How does a small helical protein hold on to a surface that mixes long, positively charged side chains with nonpolar ones and a glycine-rich loop? That is the problem posed by this site on IscR, an HTH-type transcriptional regulator from Planctomycetota. Every structure and outcome here is computed, and none is measured.

The target sequence is: MFSQTVEYALRAMVQLAADSSGAATTKDIAAKAKVPSAYLAKVLQSMRRGGLIHSRRGVGGGVTLAKPAAKITLLDVIDAVEPLKRTPGKKVPAAAQLQKAMDTAVDQLRSKFASESLADMLPKGKTVKAAARGPAAKRPVAKKR

The starting minibinder has 63 residues: GPKLSRAEEVRQLMAQFPDYEPPDDPEEQLEDFELALMVLQGNYTDEEIDAALEEERRRRAAQ

The two are predicted to dock like this:
């Protein structure tokens, strides 16, 4: 279903999220996620362009998540590499029901991956991230004034 | 066999991926090059990375 690049991107980003500092060297990512170097280069280029990572050189260099792992969905990673597409293009008027069914299936896949974050893929009890955003966000009232 | 400069090694790594489409902005192209350089070697010093980047900047400016 997914291209090899998408699968490698998901592996690399889950591995980056698993590192306790939210940062990892490219060598560590490649080794731990078992991603070949050529694919990892392409993946990281796509993630940087999509605003999902930053890269740094120097002591302690490597890559870091640009947002908390809980704020990056699996869909965000997929869209940065290769968006799930509707079947465009070929207008077949007599197949309107078929086209609608295919568009609905794509929308359902996008909704599924939008509901899962990189943080959801981590083993429980492993994260050292703060619980600063506790569930008690007592949801602020939307204001309109 | 023949020795490739680090910049040539990076170009060969990036060429293994036929779906790569370089961005239009030359600075973004160099950022993509830098990431590939970091992936290829992993242990290069900042000076070595800067030298390879400067070599590639000069090559692109000469085109």
């Amino acid at each position: 279903m997914f291209s090899q690049t998408v699968e490698y991107a998901l592996r690399a980003m889950v591995q980056l999220a698993a590192d306790s500092s939210g940062a990892a060297t490219t060598k560590d990512i490649a080794a731990k996620a078992k991603v070949p170097s050529a694919y990892l280069a392409k993946v990281l280029q796509s993630m940087r362009r999509g605003g999902l990572i930053h890269s740094r050189r120097g002591v302690g260099g490597g890559v870091t998540l640009a947002k908390p792992a809980a704020k990056i969905t699996l869909l965000d990673v997929i869209d940065a590499v290769e968006p799930l597409k509707r079947t465009p293009g070929k207008k077949v008027p007599a197949a309107a029901q078929l086209q609608k069914a295919m568009d609905t299936a794509v929308d359902q896949l996008r909704s599924k991956f939008a509901s899962e974050s990189l943080a959801d893929m981590l083993p429980k009890g492993k994260t050292v991230k703060a619980a600063a955003r506790g569930p008690a966000a007592k949801r602020p009232v939307a204001k309109k004034r | 066999g023949p020795k490739l400069s680090r910049a040539e090694e990076v170009r060969q790594l990036m060429a293994q991926f036929p779906d790569y489409e370089p961005p239009d902005d030359p600075e973004e192209q160099l950022e993509d090059f830098e990431l590939a350089l970091m992936v290829l070697q992993g242990n290069y010093t900042d000076e070595e990375i800067d030298a390879a980047l400067e070599e590639e900047r000069r090559r692109r400016a000469a085109q």

Each candidate makes one edit to the binder that is best so far, the current lead.

What happens with Q16N, in the binder's first helix? The candidate scores about level with the current lead, so Q16 stays. The glutamine only grazes target A38, and the shorter asparagine finds no steady partner. Binder L13 also loses contact with target S37, apparently at little cost.

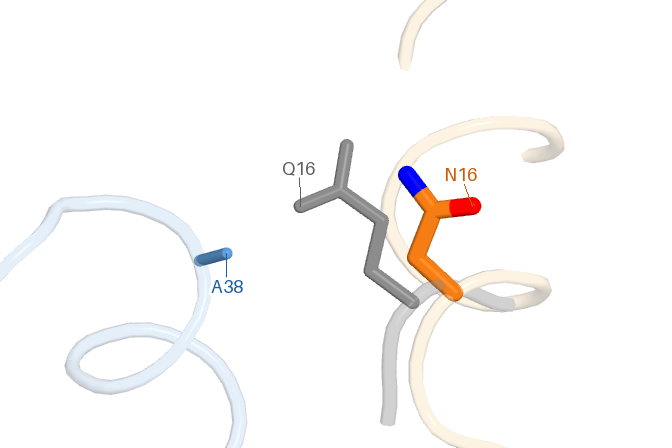
Q16N beside target A38, with the old side chain gray, the new one orange and target residues blue. Here and below, any dashes link polar atoms that lie close in one sampled model; the description keeps to bonds found in a majority of the models.

How does V39Q, in the second helix, fare? Predicted binding is weaker. Valine nestles against target T26, S37, L40 and A41, whereas the glutamine candidate cannot be placed reliably. A longer, polar side chain probably suits this close, partly nonpolar patch poorly.

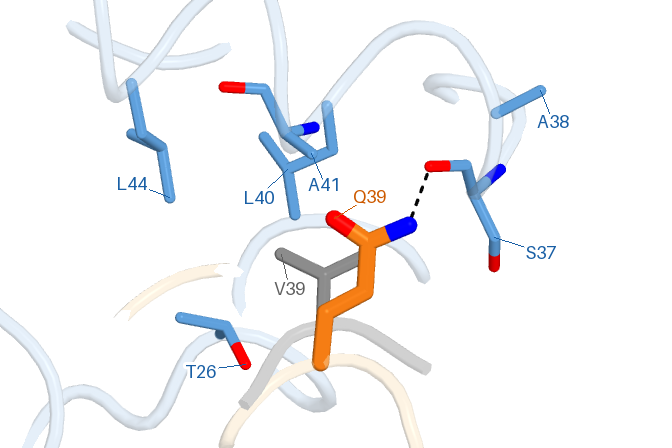
V39Q with target T26, S37, A38, L40, A41 and L44.

Does M38L, one position earlier, make a difference? Predicted binding is essentially unchanged, and M38 stays. Leucine preserves the backbone hydrogen bond to target T26 but gives up methionine's packing against target T26 and G62. Elsewhere, binder D19 gains a salt bridge to target K42 while binder L13 leaves target S37, so gains and losses may cancel.

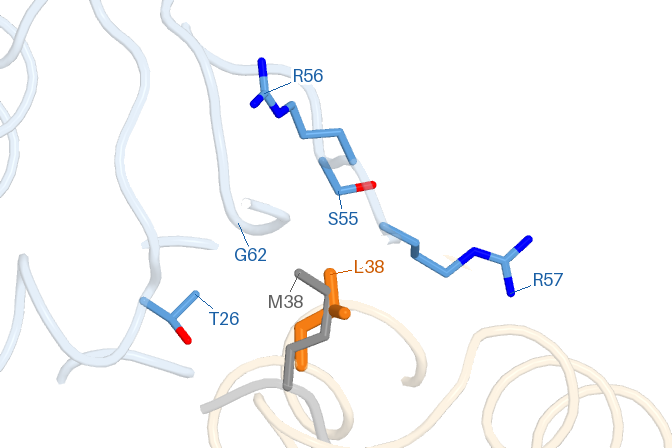
M38L with target T26, S55, R56, R57 and G62.

What about V39F, which puts an aromatic ring on the second helix? It scores below the current lead. No dependable arrangement replaces valine's fit against target T26, S37, L40 and A41. Being nonpolar seems insufficient here, and the ring is probably too bulky.

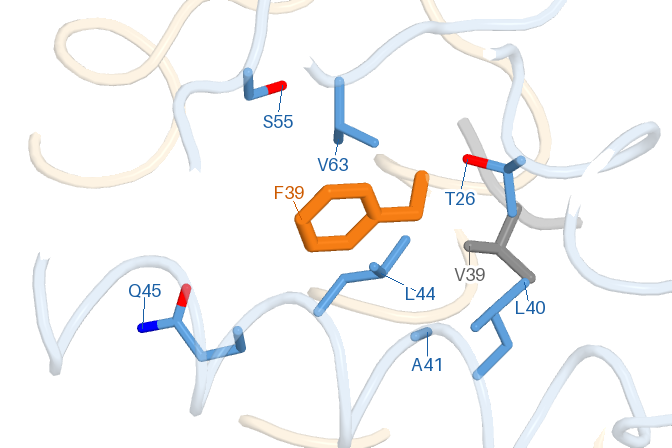
V39F with target T26, L40, A41, L44 and V63.

Where does I49Y, in the third helix, land? It scores above the current lead and takes its place. Isoleucine rests on target R57, while tyrosine lies against G58 and V59, farther along the target's loop. Glycine leaves the backbone accessible, which may suit a flat ring. The gain comes even though binder D46 loses its packing on target R57 and its hydrogen bond to the backbone of target G58.

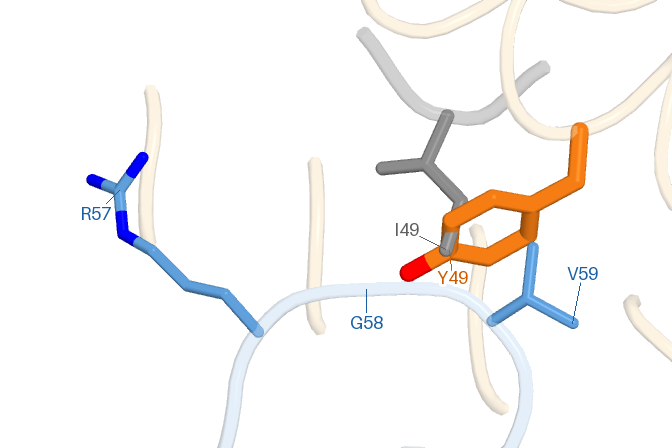
I49Y with target R57, G58 and V59.

What does L35W do in the middle of the second helix? Predicted binding is far weaker. Leucine touches target L44, Q45, R48 and S55, and with tryptophan the binder's placement becomes uncertain. The likely reason is that so surrounded a position has no room for a double ring.

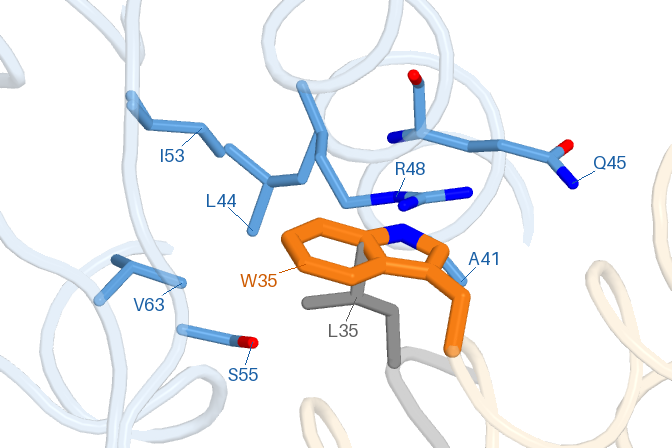
L35W with target L44, Q45, R48 and S55.

How does V39N, again in the second helix, compare? The candidate scores far below the current lead, with no trustworthy model of the complex. Asparagine is near valine in size, but its amide needs hydrogen bond partners that the patch formed by target T26, S37, L40 and A41 may not supply. Together, the three substitutions suggest a need for a side chain both compact and nonpolar.

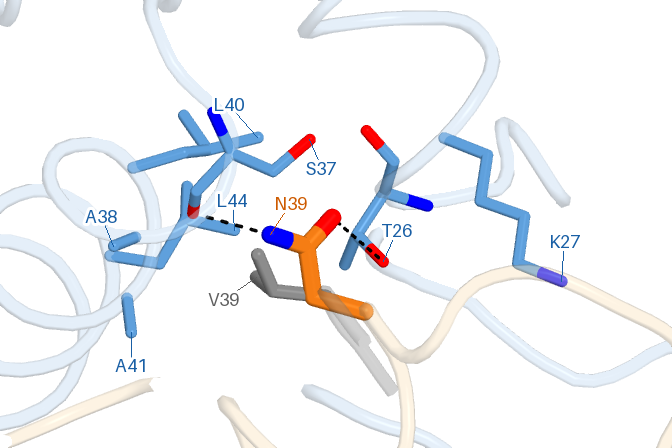
V39N with target T26, S37, L40, A41 and L44.

What follows from E34W, on the same helix? Predicted binding weakens. Glutamate lies against target R57 and hydrogen bonds to the backbone of target G58; tryptophan spreads over target S55, R56 and R57 without that bond. The salt bridge to target R48 passes from binder E31 to binder E28, and binder M38 reaches target G61. Broader packing apparently fails to repay the lost hydrogen bond and negative charge.

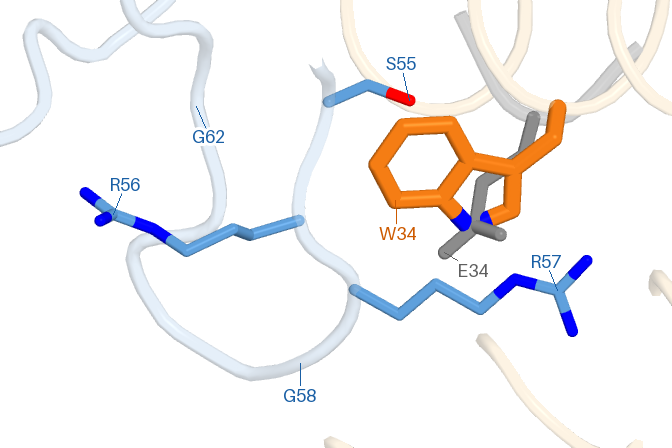
E34W with target S55, R56, R57, G58 and G62.

Does D46E, in the third helix, change anything? Predicted binding is stronger, and the edit joins I49Y in the current lead. Both acids touch target V59, and binder D32 loses its salt bridge to target R49. Glutamate offers the same charge with more reach, but the contacts do not explain the gain.

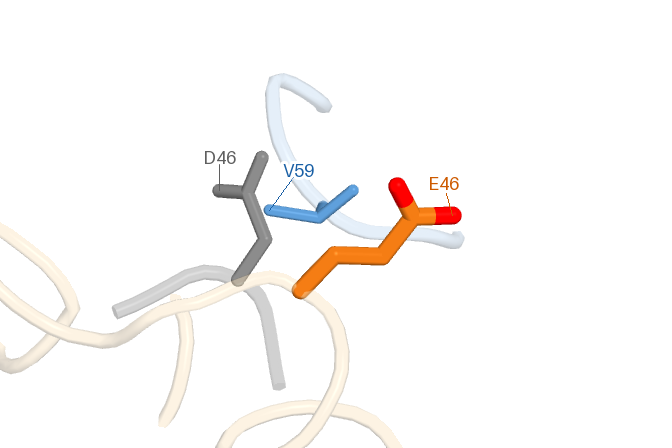
D46E with target V59.

What is the effect of M38D, in the second helix? It scores below the current lead. Methionine here leans on target R56 and R57. Aspartate keeps the backbone hydrogen bond to target T26 and turns its side chain to that threonine too, packing and hydrogen bonding there. Binder Y49 meanwhile loses its hydrogen bond to the backbone of target G58. Since leucine is tolerated earlier, position 38 may prefer a larger, nonpolar side chain.

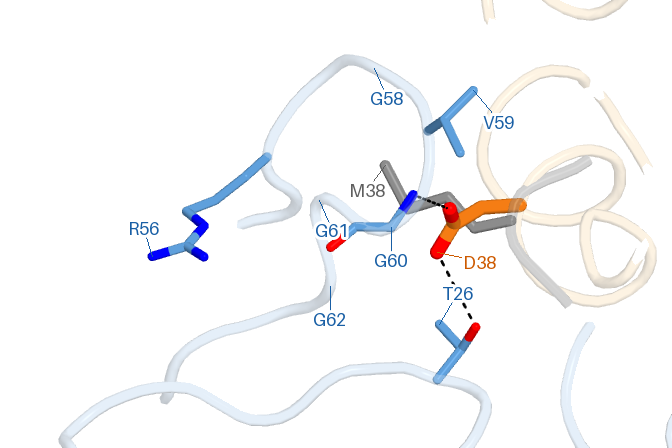
M38D with target T26, R56 and the loop from G58 to G62.

How does the second helix take D32I? Predicted binding is much weaker. Aspartate forms a salt bridge with target R48 and meets target Q45 through packing and a backbone hydrogen bond. Isoleucine instead touches target A41, K42 and Q45 as the whole binder shifts. Binder L13 and M14 gain packing, but the links from binder D19 to target K42 and from binder E21 to target R49 disappear. The aspartate may help fix the binder's position.

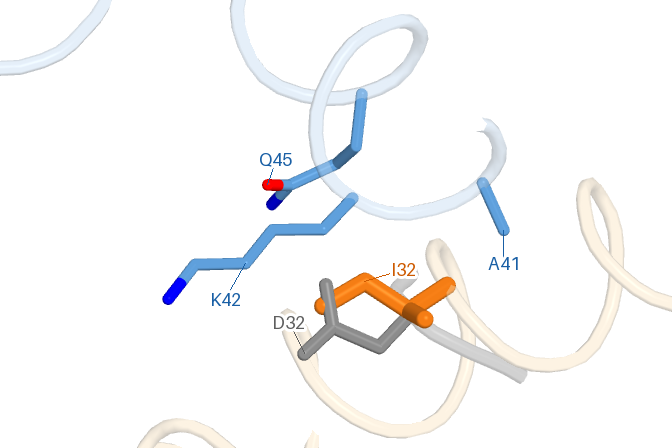
D32I with target A41, K42 and Q45, the old binder laid onto the new pose.

And D32T, at the same position? This candidate scores far below the current lead and settles into no convincing pose. Threonine is polar, but it cannot replace aspartate's salt bridge to target R48. Like isoleucine, it is uncharged and branches next to the backbone, so either charge or shape could be responsible.

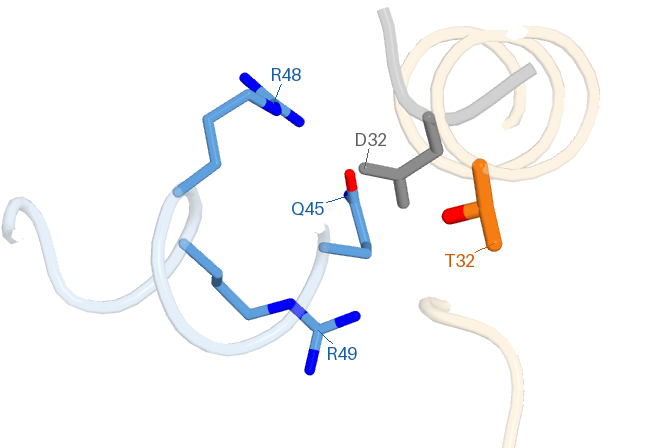
D32T with target Q45, R48 and R49.

What comes of E28Q, a turn earlier in that helix? Predicted binding is weaker. Glutamate only brushes target R48, while the glutamine version makes a backbone hydrogen bond to it. That contact does not explain the decline, though removing a negative charge may lessen attraction to this basic surface.

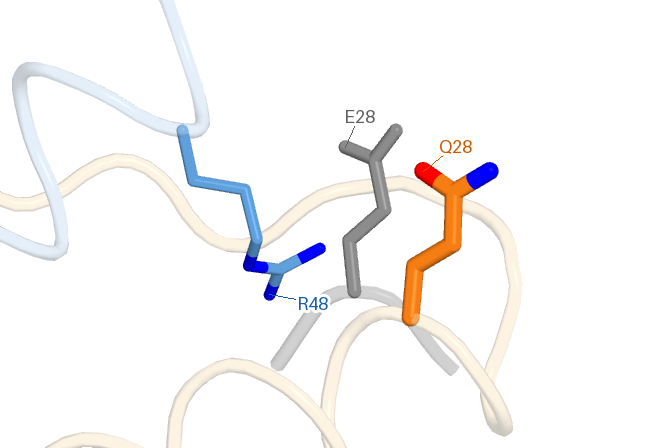
E28Q with target R48.

Where does Y49N leave the design? With this third-helix edit, it scores below the current lead. Tyrosine covers target G58 and V59 and hydrogen bonds to the G58 backbone, whereas asparagine makes no lasting contact, probably for lack of reach. Binder D32 regains a salt bridge to target R49, but binder D19 loses one to target K42.

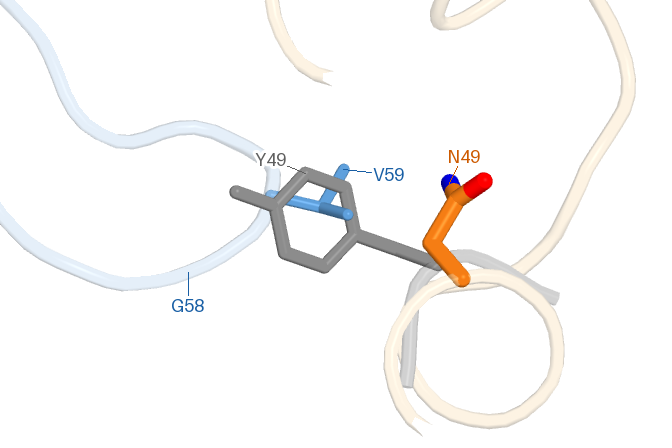
Y49N with target G58 and V59.

What about E27Q, early in the second helix? Predicted binding is far weaker. Glutamate pairs with target R57 in a salt bridge, and the neutral glutamine has no steady contact. The binder shifts, and its Y49 loses hold of target G58 and V59. The two side chains are so alike in shape that charge is the likely cause.

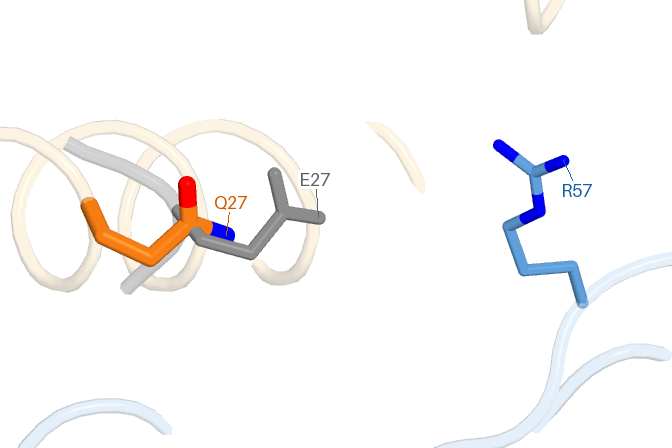
E27Q with target R57.

How does E21Y, in the loop after the first helix, perform? It scores below the current lead. Both residues make a backbone hydrogen bond to target R49, so the contacts leave the result unexplained. Loss of an acid near target arginines is again a possible reason.

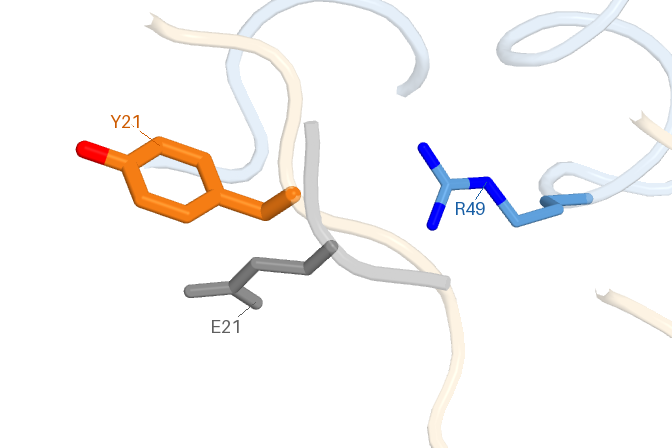
E21Y with target R49.

What does F17I do in that same loop? The candidate scores far above the current lead and replaces it. Phenylalanine lies against target A38, Y39 and K42, while isoleucine meets target A41 and K42. Neighboring binder P18 takes over target A38 and Y39, and binder L13 regains target S37. The smaller side chain may let this stretch sit more snugly. The gain comes despite lost links from binder D19, E21 and L35 to target K42, R49 and S55, respectively.

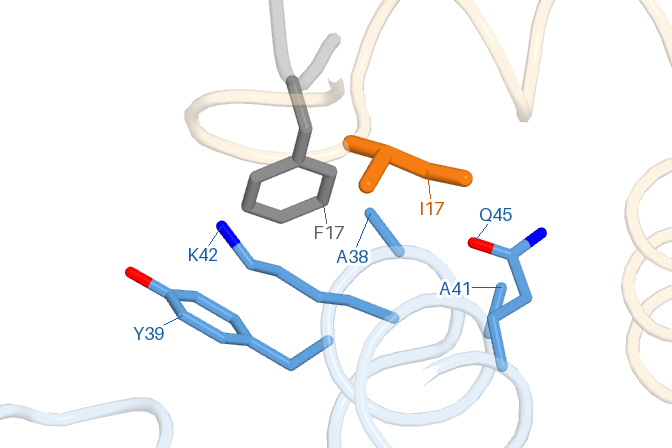
F17I with target A38, Y39, A41, K42 and Q45.

The best design overall carries I49Y, D46E and F17I. Its interface is modelled with confidence, and its predicted binding is far stronger than that of the start.

Its sequence is: GPKLSRAEEVRQLMAQIPDYEPPDDPEEQLEDFELALMVLQGNYTEEEYDAALEEERRRRAAQ

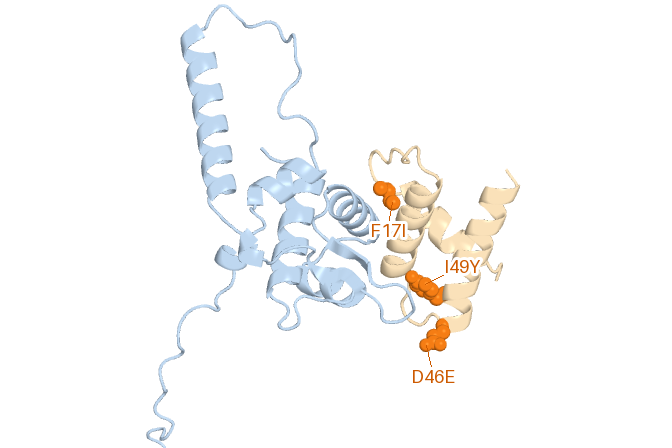
The final complex, with the target pale blue, the binder pale orange and the side chains that differ from the start as orange spheres.

So what does this target want from a binder? The predictions favor a nonpolar center of modest size on the second helix: L35 against target L44, Q45 and R48, and V39 against target T26, S37, L40 and A41. Beside them, binder position 38 accepts methionine or leucine. Around that center they favor acids, with binder E31, D32 and E34 pairing with target R48, R49 and R57 in the final model. Binder E21, E28 and especially E27 are also preferred to the neutral replacements tried, even without steady contacts in that model.

At one edge, the predictions favor isoleucine over phenylalanine at binder position 17, with L13 and P18 sharing the target helix. At the other, they favor binder Y49 along target G58 and V59, with glutamate nearby at binder position 46. On the binder, they argue against large rings at 34, 35 and 39, amides at 39, aspartate at 38, asparagine at 49, and removing the negative charges that face this basic site.